# Designing a minibinder against a Cro/CI family regulator

The target was a predicted Cro/CI family transcriptional regulator from Desulfobacteraceae, or possibly one domain of it.

Target sequence: MQDMDDFIIEQLKENPGLIPDLLRDTLQDLNSEDDNFKSLMKTIFYITKSKDGGVSELARKTGLTRQSLYRMFKKGNPTLKTLVSILNGLGVRLEIKAIHG

Starting binder: QKKREKKEEAKERVEEMVKAFVEFLKEKKKGKGEDIDEREIEEELEEIIKELQKILKEIKKGVEVNDDEDEIVALKLLIRIARNFVNQ

Predicted starting complex, target first:
């Protein structure tokens, strides 16, 4: 395996059940300092590439252009409305849980 | 310049760890003709997860002012992959 990105994408293709757990872990880290949206955008990029149709299919589902999605993956600063649309396009939804139950 | 050089060294170290971790998982999952106890595999994976978390913490401290997000994301993904293989 030559490329770390290719390994991660391959694992997500083989094990799509990892996707919600991975997103949950990454979203929980948004409480930390320097890892706000860059890590999340990279995670979403890997998940998108692991899905059939990749970025083109996500663009169709969300109504965004491919160019807008790649810009978002690179810059890491979407609105909450855009983030929710993208996650729904990937087959997941956000859920709120109390920190102490 | 020194900052760039350390950044490249950290990236190479993470890539080497990814490859070693993949080989470890392939060996444990395929079995080597041994009857392997699931508890033993879980204990080994938990130790590996602790080491990955330690390295992740060190990388964050050593390169906290730059954009090494690829390495950080990769380590987080490896930790989640390892935890989910235990639940297979």
């Amino acid at each position: 395996m030559q490329d770390m990105d290719d390994f991660i994408i391959e694992q997500l293709k083989e094990n799509p059940g990892l996707i919600p757990d991975l997103l949950r872990d990454t979203l929980q880290d948004l409480n930390s300092e320097d890892d706000n949206f860059k890590s999340l955008m990279k995670t979403i990029f890997y998940i998108t590439k692991s899905k059939d149709g990749g970025v083109s299919e996500l663009a169709r589902k969300t109504g965004l252009t491919r160019q807008s999605l790649y810009r978002m993956f690179k810059k890491g600063n979407p609105t909450l409305k855009t983030l929710v649309s993208i996650l729904n396009g990937l087959g997941v939804r956000l859920e709120i849980k109390a920190i102490h139950g | 310049q020194k900052k760039r050089e350390k950044k490249e060294e950290a990236k190479e170290r993470v890539e080497e760890m990814v490859k070693a971790f993949v080989e470890f998982l392939k060996e444990k999952k395929k079995g080597k003709g041994e009857d392997i106890d699931e508890r033993e595999i879980e204990e080994e994976l938990e130790e590996i997860i602790k080491e990955l978390q330690k390295i992740l913490k060190e990388i964050k401290k050593g390169v906290e002012v730059n954009d090494d997000e690829d390495e950080i994301v990769a380590l987080k993904l490896l930790i989640r992959i390892a935890r989910n293989f235990v639940n297979q």

All structures and binding effects described here came from computation rather than measurement.

## The loop and the target's acidic patch

The first mutant, E64→D, was predicted to be inconsequential against the template, meaning the best design so far. Binder loop residue E64 had no lasting hold on the target. The shorter aspartate kept the charge, but this mutant could not be placed reliably, so its contacts were uncertain.

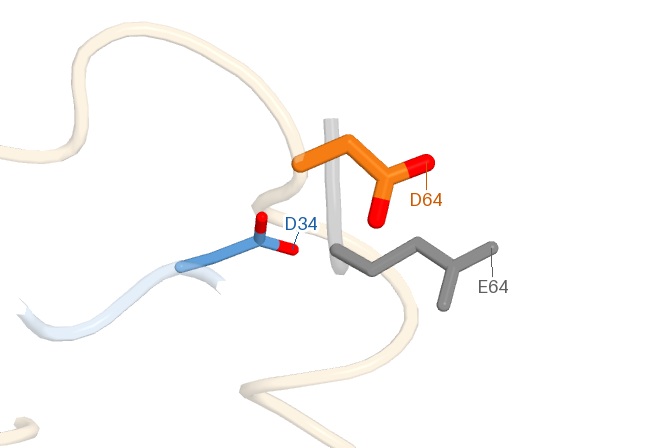
E64→D overlaid on the template's pose near target D34, with the old side chain gray, the new one orange and target residues blue. These views use one predicted model apiece and draw its polar contacts as dashes; the text follows the consensus of the predictions, so the two can differ.

With E15→K and R80→K, the template was expected to be roughly matched. In binder helix 1, E15 had grazed target M4, while lysine made no persistent contact. In helix 3, R80 had lain against target D21 and L22 and formed a salt bridge with D25. The binder shifted, and K80 met target L22 and D25 while pairing with D29. Either cation apparently suited this acidic patch.

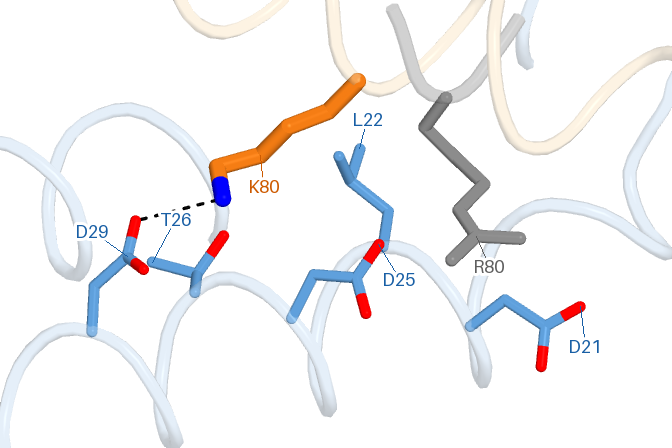
R80→K beside target D21, L22, D25, T26 and D29.

## Around target M4 and F7

For V22→S with D70→A, the predicted verdict was an improved binder, and both swaps entered the template. Serine in helix 1 only brushed target F7, where valine had rested. In helix 3, alanine gave up a salt bridge to target K42 for light contact with M4, D5, I8 and Y46. Removing a charge near these mostly nonpolar residues may have helped, though neither swap was tested alone.

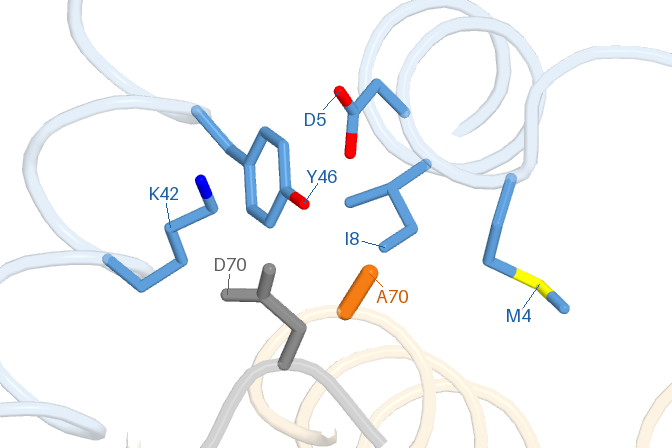
D70→A among target M4, D5, I8, K42 and Y46.

The K19→Y, N66→S mutant was computed to be detrimental. K19 in helix 1 had touched target M1, and loop residue N66 had hydrogen-bonded to target K38. Neither replacement kept a contact. Binder V73 also left target K42, and N84 lost a hydrogen bond to target D21. A new salt bridge from binder K29 to target E14 apparently did not compensate.

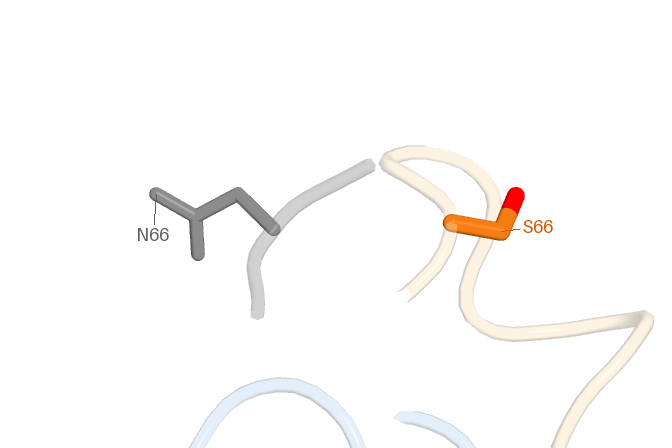
N66→S, with the old binder overlaid on the new pose and no target residue near enough to draw.

With V14→A, V63→A and A74→G, the template was predicted to be outperformed, so all three were kept. Position 14 in helix 1 lost contact with target M4, while loop position 63 stayed clear of the target. Glycine in helix 3 only skimmed target M4 and I8, where alanine had nestled, and binder L77 reached target L18. Less bulk may have let the helices settle better.

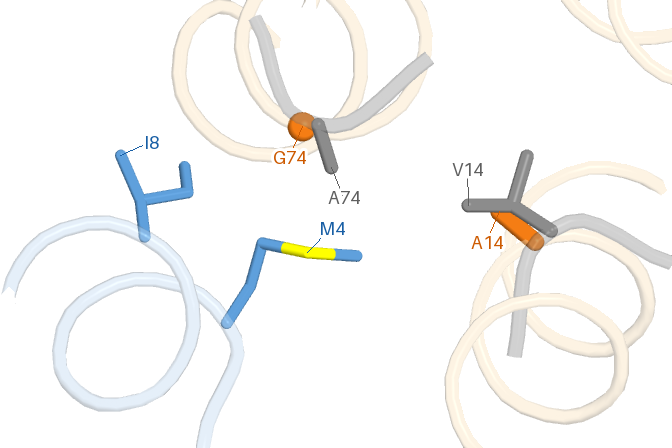
A74→G and V14→A near target M4 and I8.

## Along helix 3

K76→R gave an equivalent binder in the prediction and was not kept. Arginine preserved the salt bridge to target D29, touched T26 and hydrogen-bonded to S39. Binder K60 also paired with target D29. These added contacts brought no clear gain.

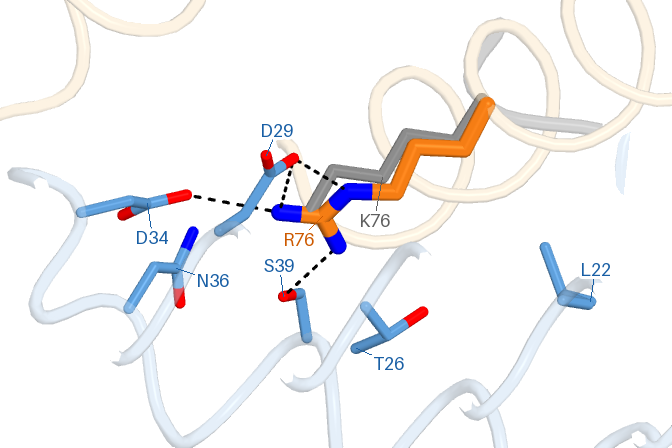
K76→R near target T26, D29, N36 and S39.

The V73→N, N84→L mutant was scored as beneficial for predicted binding and became the template. Valine had contacted target I8, K42 and Y46, whereas asparagine lay against S39. Leucine traded a hydrogen bond to target D21 for packing against L18, D21 and L22, plausibly a good use of a nonpolar side chain. The binder also repositioned, bringing its F21 onto target F7 and breaking the bridge from its K76 to target D29, so credit could not be assigned.

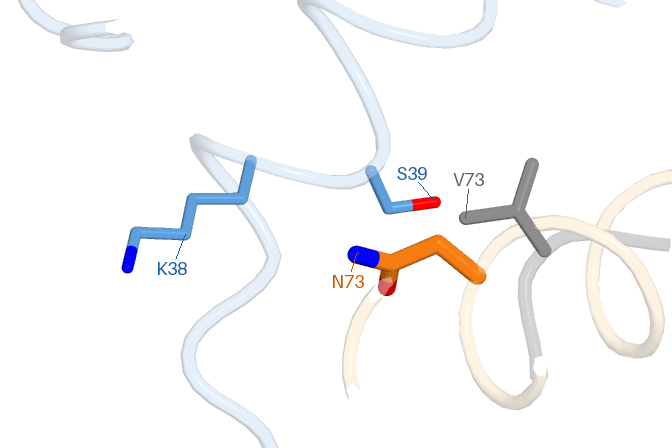
V73→N beside target K38 and S39, with the old binder overlaid on the new pose.

With L77→A alone, the template was expected to be surpassed, and the swap was carried forward. Leucine had touched target I8, L22, T43 and Y46, while alanine touched only Y46. However, binder N73 now reached target K38, and binder R80 gained contact with target T26 and a hydrogen bond to S39. Leucine had probably kept its neighbors from seating fully.

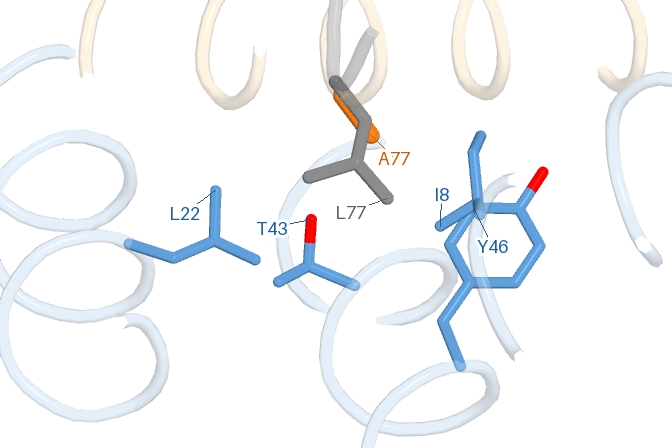
L77→A facing target I8, L22, T43 and Y46.

For G74→I with L78→V, the predicted verdict was a severely impaired binder. Glycine had lain lightly against target M4, I8, K42 and Y46, but isoleucine met only M4. Valine kept target I8 while losing leucine's contacts with M4 and F7. Binder N73 also left target K38 and K42. Added bulk at 74, lost reach at 78, or both could have been responsible.

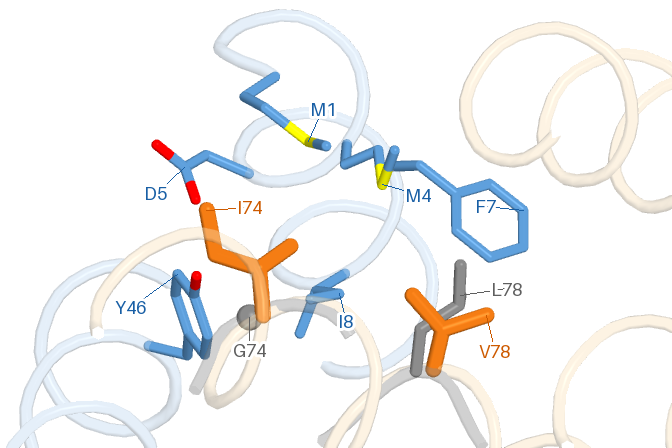
G74→I and L78→V near target M4, F7, I8 and Y46.

## Helix 1 and the polar contacts of helix 3

The F21→N, R80→A mutant was computed to be strongly detrimental. Asparagine lost the phenylalanine's contact with target F7. Alanine only grazed target L22 and D25, and could supply neither arginine's salt bridge to D29 nor its hydrogen bond to S39. The binder moved, probably because nonpolar and charged anchors had gone together.

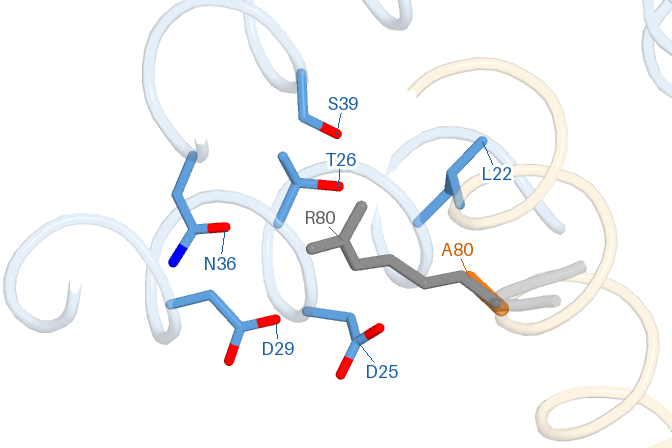
R80→A near target L22, D25, T26, D29 and S39.

With K26→R, the template's predicted binding was about matched, and lysine stayed. Neither side chain at this helix 1 position engaged the target consistently, and the charge was unchanged.

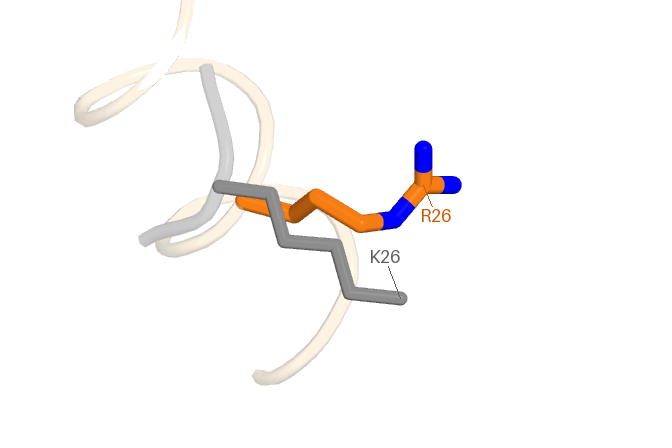
K26→R, with no target residue close enough to draw.

S22→W with G74→E yielded a greatly impaired binder in the model. Tryptophan contacted target F7, as serine did in this template. Glutamate filled the space glycine had left open, pressing against target M4 and D5. Repulsion from D5 was a plausible cause, although bulk at either position may have contributed.

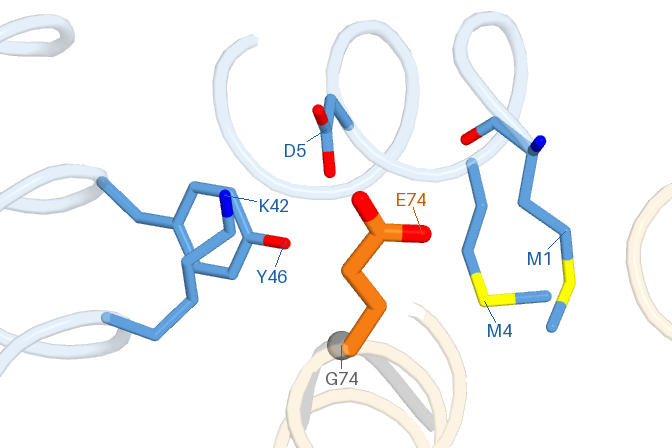
G74→E near target M1, M4, D5, K42 and Y46.

The N73→Y, L75→Q, R80→S mutant was predicted to be highly detrimental. In the template, N73 lay along target K38, S39 and K42, L75 covered target M4, and R80 bridged to target D29. The swaps added bulk, polarity and a loss of charge, respectively, but no dependable complex emerged to show their effects.

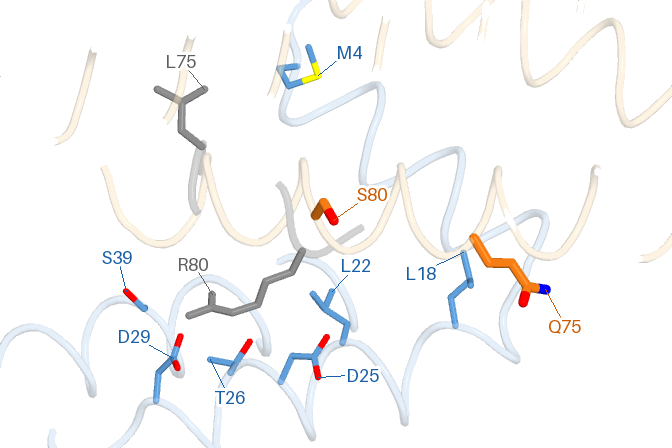
R80→S and L75→Q with target M4, L22, D25, D29 and S39.

## The flanks of helix 3

With N73→L and L78→F, the template was expected to remain much the better binder. Position 73 still met target K38, S39 and K42, and position 78 still met target M4, F7 and I8, while binder R80 slipped off target D25. The contacts explained little, though leucine may have suited its polar neighbors poorly, or phenylalanine may have been too large.

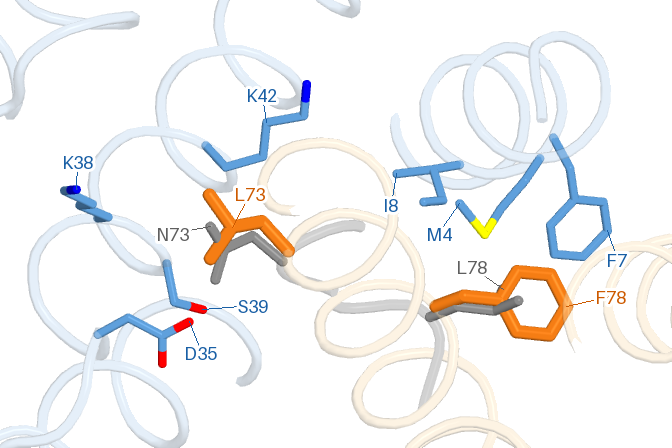
N73→L and L78→F with target M4, F7, I8, K38, S39 and K42.

For E71→H, the computed verdict was an impaired binder. Both side chains touched target M1, although binder A14 lost its own contact there. Glutamate's negative charge may have suited the target's amino terminus, but the contacts did not establish this.

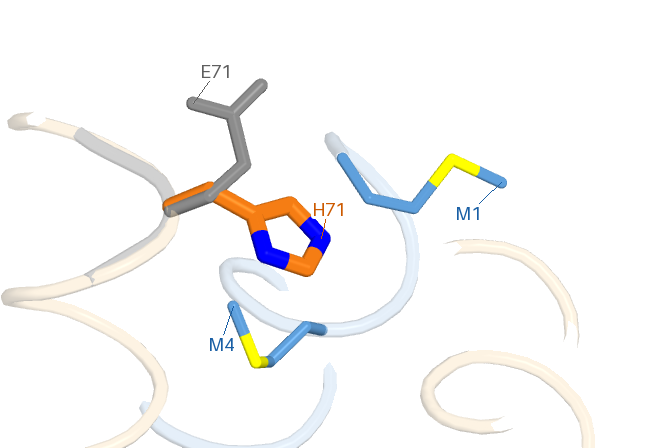
E71→H beside target M1 and M4.

The S22→M, N73→F mutant was modelled as strongly detrimental. Methionine kept the contact with target F7, and phenylalanine kept those with target K38, S39 and K42. Binder R80 again left target D25, hinting that the larger side chains disturbed the seating of helix 3.

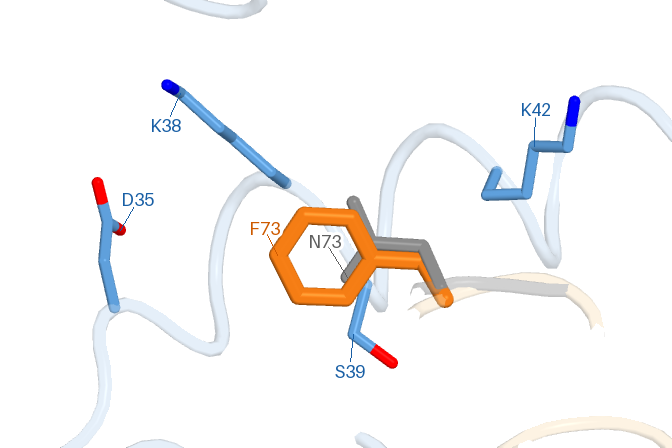
N73→F among target D35, K38, S39 and K42.

With E69→R, K76→I and R80→V, the template was predicted to stay far ahead. Arginine at 69 replaced a salt bridge to target K38 with a glancing contact between like charges. Isoleucine touched target S39 but lost lysine's hydrogen bond to N36. Valine retained only target L22 from R80's partners. The combined loss of polar pairing probably explained the drop.

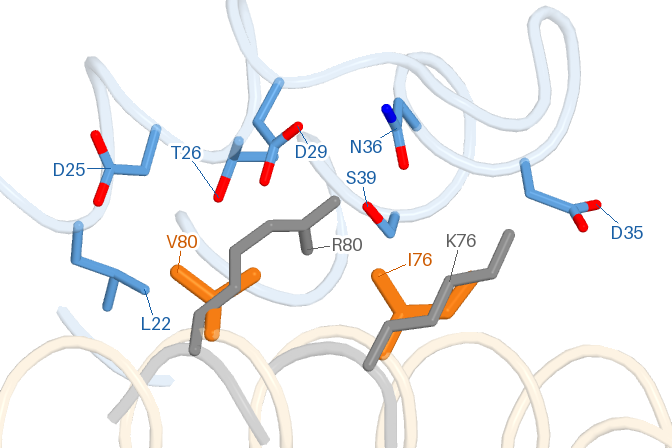
R80→V and K76→I near target L22, D25, D29, N36 and S39.

## The whole interface

The best design was the template established by L77→A, which also carried V14→A, V22→S, V63→A, D70→A, V73→N, A74→G and N84→L. It was predicted to bind far better than the start, with a confidently modelled interface.

Final binder: QKKREKKEEAKERAEEMVKAFSEFLKEKKKGKGEDIDEREIEEELEEIIKELQKILKEIKKGAEVNDDEAEINGLKALIRIARLFVNQ

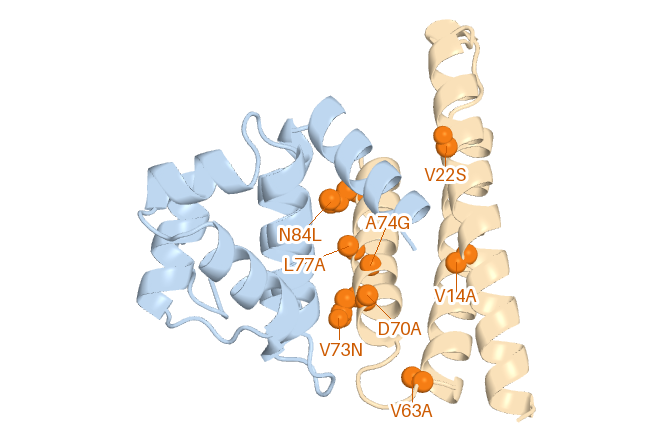
The final complex, with the target pale blue, the binder pale orange and side chains that differ from the start as orange spheres.

The predictions favored nonpolar cover of the target's hydrophobic face: binder V18, F21, L75 and L78 over target M4, F7 and I8, and binder I81, L84 and F85 around target L18 and L22. They also favored complementary charges, with a long cation at binder 80 near target D25 and D29, and binder E69 opposite target K38. Binder K76 supplied a hydrogen bond to target N36, and glutamate was preferred to histidine at 71.

Between these anchors, the models preferred small residues: alanine at binder 77 and, with less certainty, alanine at 70 and glycine at 74, together with polar S22 and N73. Choices to avoid included bulk at 22 or 74, large hydrophobic residues at 73, an acid near target D5 and a short, uncharged residue at 80. Each was tested only alongside other swaps, so these cautions remained inferences.